Minibinder variants against PapD

The starting design is a 71-residue minibinder that lays its third strand alongside a strand of PapD, a periplasmic pilus chaperone from Gammaproteobacteria.

Target sequence: MMKRRKDRWALLLITSVLATLAGQTAQAAIALDRTRAIFNGGEKNLILNISNDNQKEPYLAQAWLEDAQGNKLTNYLRVTPPVQRVEPGAKSVIRITALPSSASLPQDRESVFYFSVREIPPRSDRANVLQLALQTRIKLFYRPASITPERFSRHDDQLVLHKVKGGFRVENPTPYYMTLLGIISKGNRAVEKSFVPVMIAPMSSETVKSSVSRDPQIITINDFGGKPVLPFLCQGSVCRADPVAVTQH

Starting design: MLRLKVRVKGLTFKVPVPPDPKNVDVDIEIIIILNVKPPGSDTIETKPAIVYIRGGKVTAEVEDVDVEILN

Predicted starting complex, target first:
């Protein structure tokens, strides 16, 4: 940690050379095929697709799971392979497999885990080279077979909004995690910049701040990463999905 | 294309745009590896910097790193 003049002149010269290169755009090499994953508990495994979008260099892809507290997961589910080489421009897969211990997870609701993939660039022997390594981390929901939804069903229509001072208490009576991105007034297209998104656990509720008072519309994330907007109707302090909007296909 | 501007001791880097800053489903960690050969040395020194994007919030874990979102 010596930050004095003589070492700084050598560092400044190297800095000036690298500054002419720093204007270039770098791309992530390893790309993951989704922004959230659902593991169906009635199935043995889940396949995630990755690609190396770098057309010139091979990359390693390192993959793992974490629990809700951010600790590396050592039970319930397994990732294979934990490390793999992906050739330039090539595609590959990561497999997540249910272990016998997954039967000890709650079977009446989803459990949340986190899936990470980290790229490891090829080693460079060249001096004054910039390298980037990207890690992507997404939610992975373990969905027991007993709560498999009907084909084409939705769950955002089961949320209940309770008006409270400064916003809403949003009740999630479903066995699924529900991520709320926003509440907007009917006819509006934009969420307030101050709105704080929240993930609401199964059979639970969360209080959110919102200035919306009448005819709220909610924005959630569905299983495919879509962000549907659903109008709600209020009777007094309790708001429920507009049944007309729910039946539209 | 959106870019993340990272400054390390006067150097500016343009890094690939992370997903939508308000995308709560995706957390991104960017590890920036700068390989430097000091004058008169046979060895390359590596100086990593780590930038986190979590729920759209950007933080950096090392000294002498400034991070700024560019258009």
């Amino acid at each position: 940690m010596m930050k004095r003049r003589k070492d700084r002149w050598a560092l400044l010269l190297i800095t000036s050379v690298l500054a002419t290169l720093a204007g270039q755009t770098a791309q992530a090499a390893i790309a993951l095929d989704r922004t959230r994953a659902i593991f169906n508990g009635g199935e043995k495994n889940l396949i995630l697709n990755i690609s190396n979008d770098n057309q010139k260099e091979p990359y390693l892809a390192q993959a793992w799971l974490e629990d809700a507290q951010g600790n590396k997961l050592t039970n319930y589910l397994r990732v294979t392979p934990p490390v793999q080489r992906v050739e330039p421009g090539a595609k590959s897969v990561i497999r997540i497999t249910a272990l016998p211990s997954s039967a000890s997870l709650p079977q009446d609701r989803e459990s949340v885990f986190y899936f990470s993939v980290r790229e490891i660039p090829p080693r460079s022997d060249r001096a004054n080279v910039l390298q980037l390594a990207l890690q992507t981390r997404i939610k992975l929901f373990y969905r027991p077979a007993s709560i498999t939804p009907e084909r084409f069903s939705r769950h955002d229509d089961q949320l209940v909004l309770h008006k409270v001072k400064g916003g809403f208490r949003v009740e999630n009576p479903t066995p699924y995690y529900m991520t709320l991105l926003g509440i907007i007034s009917k006819g509006n297209r934009a969420v307030e910049k101050s709105f704080v998104p929240v993930m609401i656990a199964p059979m639970s509720s969360e209080t959110v701040k919102s200035s919306v008072s009448r005819d709220p519309q909610i924005i959630t994330i569905n299983d495919f990463g879509g962000k549907p907007v659903l109008p709600f109707l209020c009777q007094g302090s309790v708001c429920r999905a507009d049944p007309v909007a729910v039946t539209q296909h | 294309m959106l870019r993340l501007k990272v400054r390390v001791k006067g150097l500016t880097f343009k890094v690939p745009v992370p997903p939508d800053p308000k995308n709560v489903d995706v957390d991104i960690e960017i590890i920036i590896i700068l390989n430097v050969k000091p004058p008169g040395s046979d060895t390359i020194e590596t100086k990593p910097a780590i930038v986190y994007i979590r729920g759209g919030k950007v933080t950096a874990e090392v000294e002498d790193v400034d991070v700024e979102i560019l258009n």

Binder D27, E29, I31, I33 and N35 pair backbone to backbone with the target stretch from R137 back to N128. Beside this seam, F13 and V15 of the binder's second strand cover target L130 and L132. At one end, a binder loop sets V24 against target L181 and P197, and D25 against target R36 and K139. At the other, binder K37 and I44 rest on target A127.

Structures and outcomes here are computed, not measured: each verdict on binding is a prediction from how a modeled interface scores. Every variant is made from the incumbent, the best design so far, and compared with it.

Variant 1. D25E and L34F come together. Binder D25 forms salt bridges with target R36 and K139 and touches I221, while L34, on the third strand, only grazes target V129. The variant scores level with the incumbent and is set aside. E25 keeps the aspartate's partners, F34 reaches target N128 and L130, and binder I32 also meets L130, but binder V24 loses its backbone hydrogen bond to target K139. The gains and the loss may offset each other.

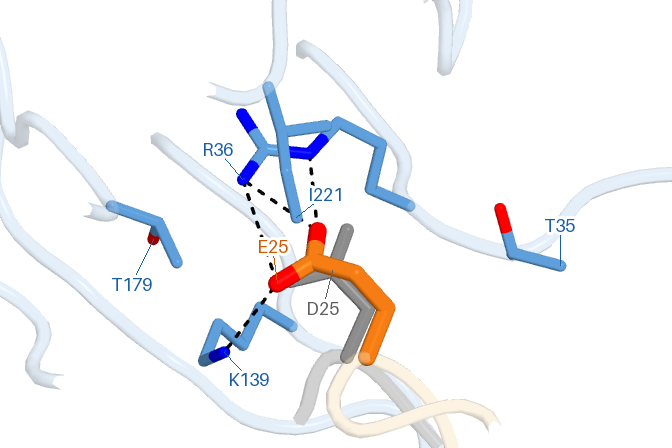
D25E, with the old side chain in gray, the new one in orange, and target T35, R36, K139, T179 and I221 in blue. Dashes in these pictures mark polar contacts in a single prediction; some don't hold up in repeat predictions, and the text doesn't count them.

Variant 2. F13I puts a branched aliphatic side chain on the second strand, where the phenylalanine ring lies against target L130. The score hardly moves, so F13 stays. Isoleucine meets the same leucine, which suggests that this contact does not depend on an aromatic ring.

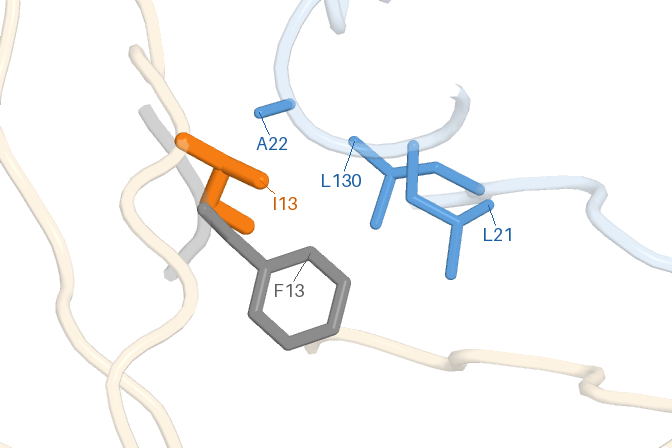
F13I beside target L21, A22 and L130.

Variant 3. E29K reverses a charge on the third strand. The glutamate forms a salt bridge with target R118, and it both leans on target Q135 and pairs with its backbone. This variant scores above the incumbent and takes its place. K29 preserves the Q135 contacts but brings a positive charge close to R118. Trading an attraction for a repulsion would normally be unfavorable, so the contacts do not explain the gain.

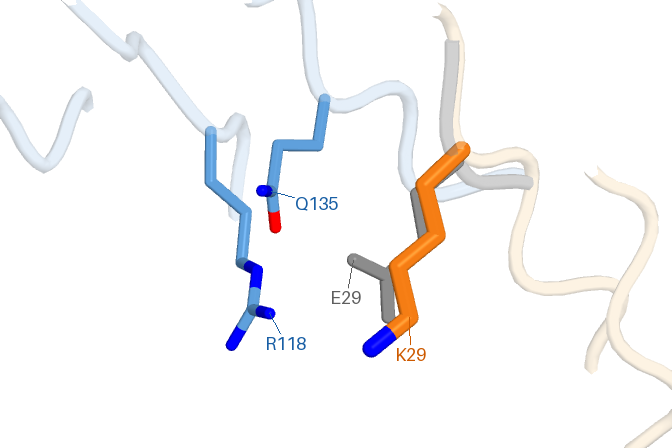
E29K with target R118 and Q135.

Variant 4. F13M, made on the design carrying K29, replaces the ring over target L130 with a flexible thioether chain. The result is about even with the incumbent, which stands. Methionine also settles on L130. Since phenylalanine, isoleucine and methionine fare alike, a sizable nonpolar side chain appears to be enough here.

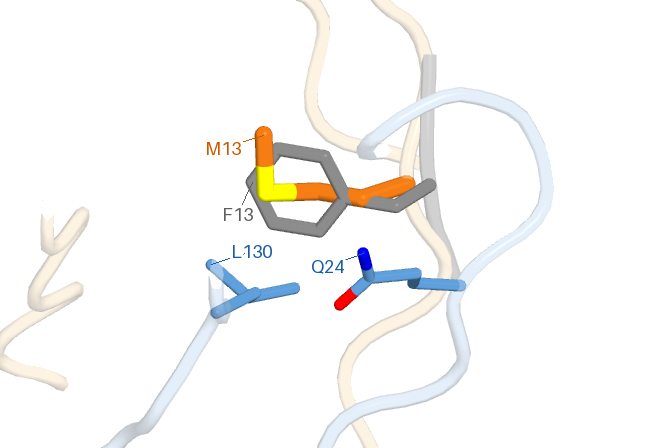
F13M near target Q24 and L130.

Variant 5. D25N removes the charge from the loop aspartate that pairs with target R36 and K139 and lies against I221. It scores below the incumbent, and D25 is retained. The asparagine still touches R36 and K139 and makes a backbone hydrogen bond with the latter, but the salt bridges and the I221 contact are gone. Elsewhere, binder V24 picks up target T179, and binder K37 loses a backbone hydrogen bond to target N128. A small neutral amide probably offers too little in exchange for the charge pairing and packing it gives up.

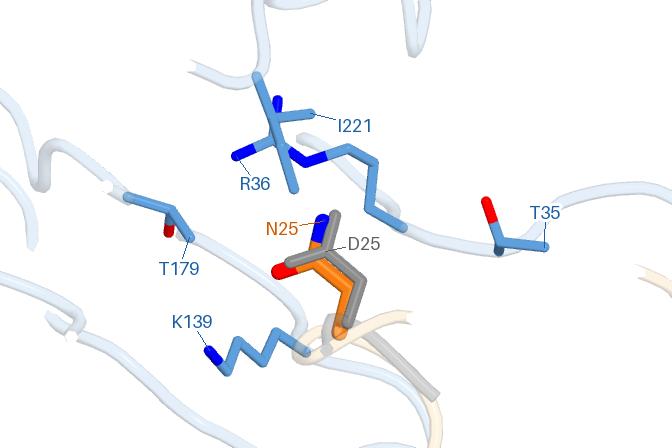
D25N among target T35, R36, K139, T179 and I221.

Variant 6. K14N shortens and neutralizes a second-strand lysine that only brushes target A26. The variant roughly ties with the incumbent and is not kept. N14 forms a backbone-to-backbone hydrogen bond with A26. That residue lies in a target loop, where a new bond may be worth little if it costs flexibility.

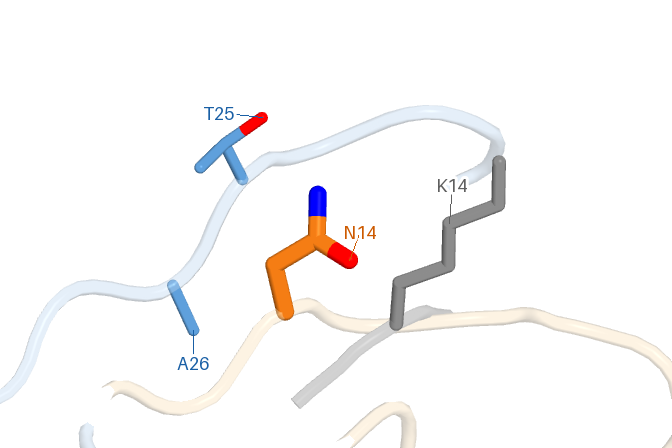
K14N next to target T25 and A26.

Variant 7. K37Q alters the binder loop residue that rests on target A127 and has a backbone hydrogen bond to N128. Its score is essentially the incumbent's, so the lysine remains. Q37 holds on to A127 without the hydrogen bond. Binder F13 gains target L132, while binder L11 leaves target L18. Neither the positive charge nor that hydrogen bond seems to matter much.

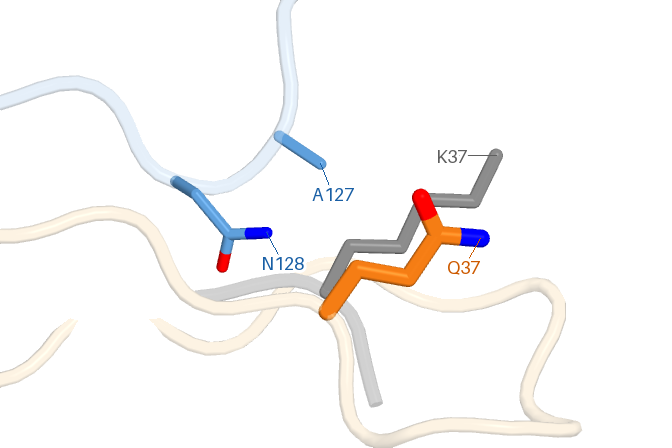
K37Q with target A127 and N128.

Variant 8. P48I, on the binder's fourth strand, is combined with V62A, in a loop. Neither original residue keeps up any contact with the target. The pair scores above the incumbent, and both replacements are carried forward with K29. The new residues make no lasting target contact either, so the interface offers no direct explanation. One possibility is a better-formed binder sheet, since proline lacks a backbone NH and isoleucine suits strands well. Neither replacement is tested alone, however, and the credit cannot be divided.

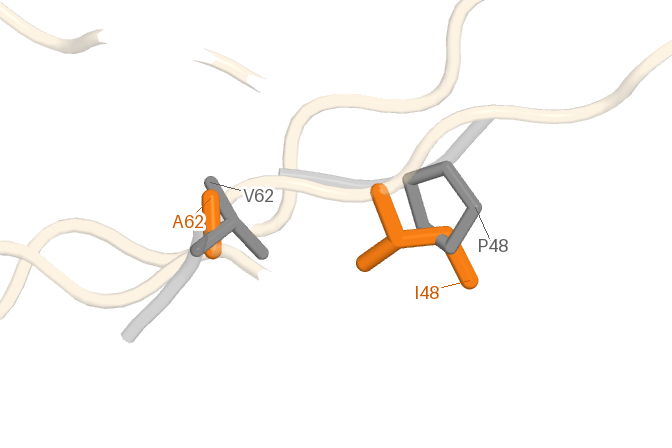
P48I and V62A, with no target residue near enough to be drawn.

Variant 9. V24P places a ring-constrained residue in the binder loop, where valine sits against target L181 and P197. It scores on a par with the incumbent, leaving V24 in place. Proline keeps those neighbors and adds target I221. This nonpolar patch apparently accepts either compact side chain, with no evident reward for the extra contact.

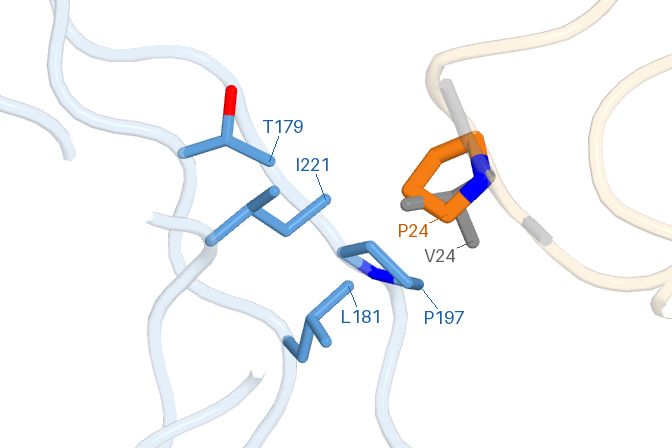
V24P facing target T179, L181, P197 and I221.

Variant 10. V24A cuts the same valine, the partner of target L181 and P197, down to a methyl side chain. The score is about unchanged, and the incumbent holds. Alanine only skims target K139, L181 and I221. Binder I30 gains target L134, and binder K37 loses its backbone hydrogen bond to target N128. Taken with the proline result, this suggests that side-chain packing at position 24 contributes little or is easily made up elsewhere.

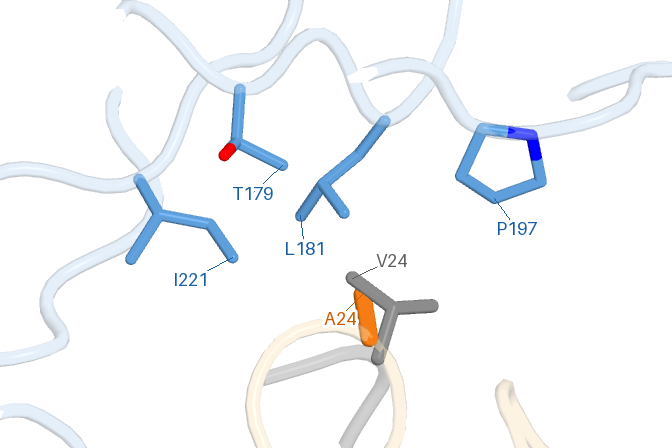
V24A with target T179, L181, P197 and I221.

Variant 11. L11F is paired with K37T. Binder L11, on the second strand, touches target L18 and L21, and binder K37 contacts target A127 and hydrogen bonds to N128. Together they score level with the incumbent, and neither is adopted. F11 meets the same leucines, whereas T37 is almost out of reach of the lysine's partners. Binder K14 gains a backbone hydrogen bond with target A26, and binder I30 meets target L134. The replacements may each be neutral, or their effects may cancel.

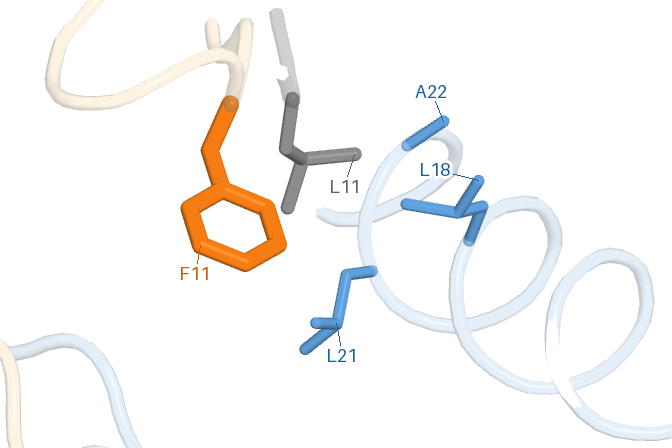
L11F beside target L18, L21 and A22.

Variant 12. K37H substitutes an imidazole for the long lysine side chain next to target A127 and N128. No real difference in score results, and the incumbent is unchanged. Histidine retains the A127 contact and the backbone hydrogen bond to N128, and binder I30 again reaches target L134. Position 37 appears to tolerate quite different polar side chains.

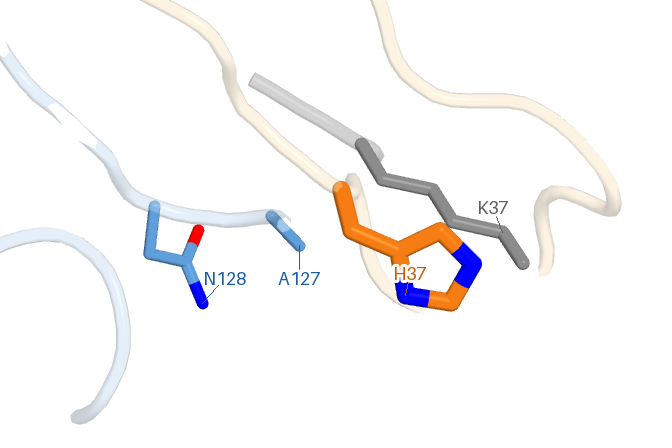
K37H near target A127 and N128.

Variant 13. I32V and L34I are conservative replacements on the third strand, where I32 lies on target L132 and L34 on target L130. The variant scores about the same as the incumbent and is dropped. V32 touches both leucines, and I34 stays on L130. Binder I30 gains target L134, while binder P39 parts from target L13. The target's leucines remain covered by aliphatic side chains, which is probably why little changes.

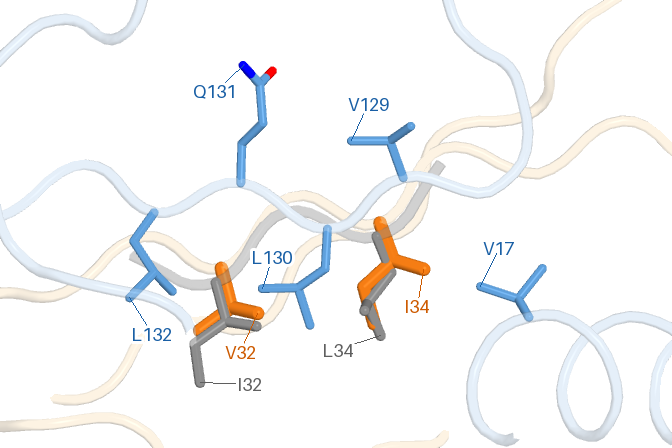
I32V and L34I with target V17, V129, L130, Q131 and L132.

Variant 14. D25W puts a large aromatic residue in place of the aspartate that bridges to target R36 and K139 and touches I221. It comes out even with the incumbent, so D25 stays. Tryptophan forfeits the salt bridges but spreads over target T35, L181, I221 and K227, with a hydrogen bond to T35 and a backbone hydrogen bond to K139. Binder V15 and I32 gain target L130, and binder I28 gains target T136. Binder L11, P18 and V24 lose target L18, L134 and L181, respectively. Broad packing plausibly repays the lost charge in a way that asparagine cannot.

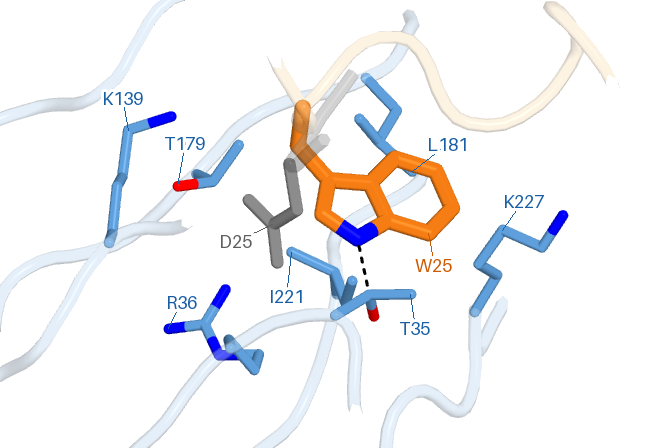
D25W among target T35, R36, K139, T179, L181, I221 and K227.

Variant 15. P19V replaces a proline in the loop after the binder's second strand, a residue with no consistent target contact. The variant scores far above the incumbent and succeeds it. V19 now sits on target L134, which binder P18 releases. Binder V6 gains target L130, and binder L11 and F13 gain target N128, while L11 leaves target L18 and binder I32 leaves target L132. Valine likely makes a good nonpolar cover for L134, which continues the row of L130 and L132 along one face of the target strand. Removing proline's backbone constraint may also let the neighboring strands resettle.

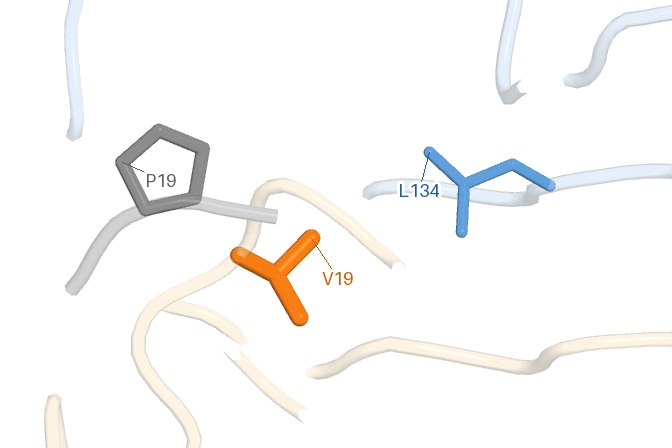
P19V with target L134.

Variant 16. L11Y and L34A are made on the new incumbent, where binder L11 touches target N128 and binder L34 touches target L130. The score stays about where it is, and both leucines are retained. Y11 hydrogen bonds to N128 and lies against it and target A19, while A34 makes only glancing contact with target V129 and L130. Binder F13 gains target G23, but binder I31 and K37 lose their packing on target A133 and A127. The tyrosine's additions may balance what the alanine gives up, though the two are not tested separately.

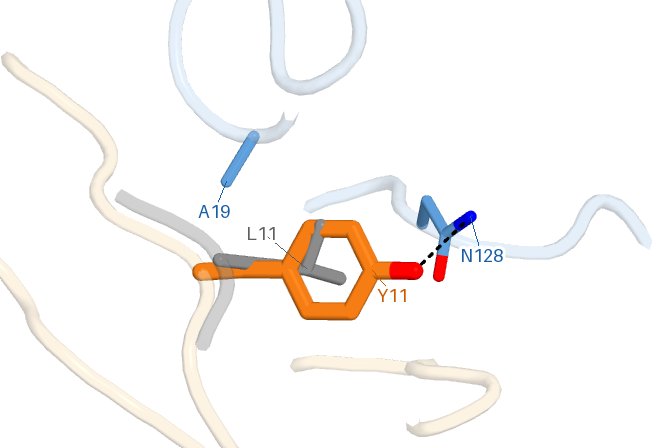
L11Y beside target A19 and N128.

Variant 17. D27E lengthens the third-strand acid that engages target R137 through backbone pairing and a salt bridge. This variant scores alongside the incumbent and does not displace it. Glutamate keeps both kinds of interaction, presumably because the flexible arginine accommodates the extra methylene.

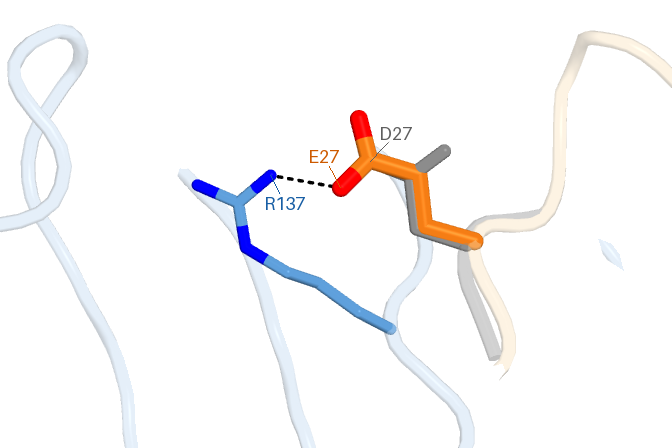
D27E with target R137.

The best design overall is variant 15, which carries P19V, E29K, P48I and V62A. It scores far above the starting design, and its interface is predicted with confidence.

Final design: MLRLKVRVKGLTFKVPVPVDPKNVDVDIKIIIILNVKPPGSDTIETKIAIVYIRGGKVTAEAEDVDVEILN

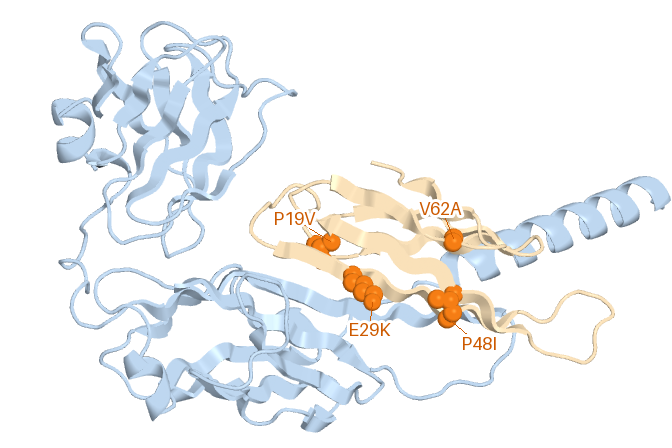
The whole final complex, with the target in pale blue, the binder in pale orange, and side chains that differ from the start as orange spheres.

Against PapD, the predictions favor a binder that pairs a strand with the target from N128 to R137 and covers the leucines along that stretch. Binder positions 27, 29, 31, 33 and 35 supply the backbone hydrogen bonds. Either acid serves at 27, opposite target R137. At 29, lysine is preferred to glutamate despite the nearby target R118, so a modeled salt bridge is not in itself a reason to keep a residue.

The cover is nonpolar. Binder V6, F13, V15, I32 and L34 gather on target L130, V15 also meets target L132, and binder V19 and I28 lie on target L134. Valine in place of proline at 19 is the strongest preference seen, whereas exchanging one sizable hydrophobic residue for another at 13, 32 or 34 makes little predicted difference. Away from the interface, I48 and A62 are favored as a pair.

At the ends of the paired strand, binder positions 24 and 37 are permissive, with small nonpolar residues serving at the first and various polar ones at the second. Position 25 does best with either an acid facing target R36 and K139 or a tryptophan broad enough to cover the surrounding surface. The predictions argue against asparagine there, and against returning to proline at 19 or glutamate at 29.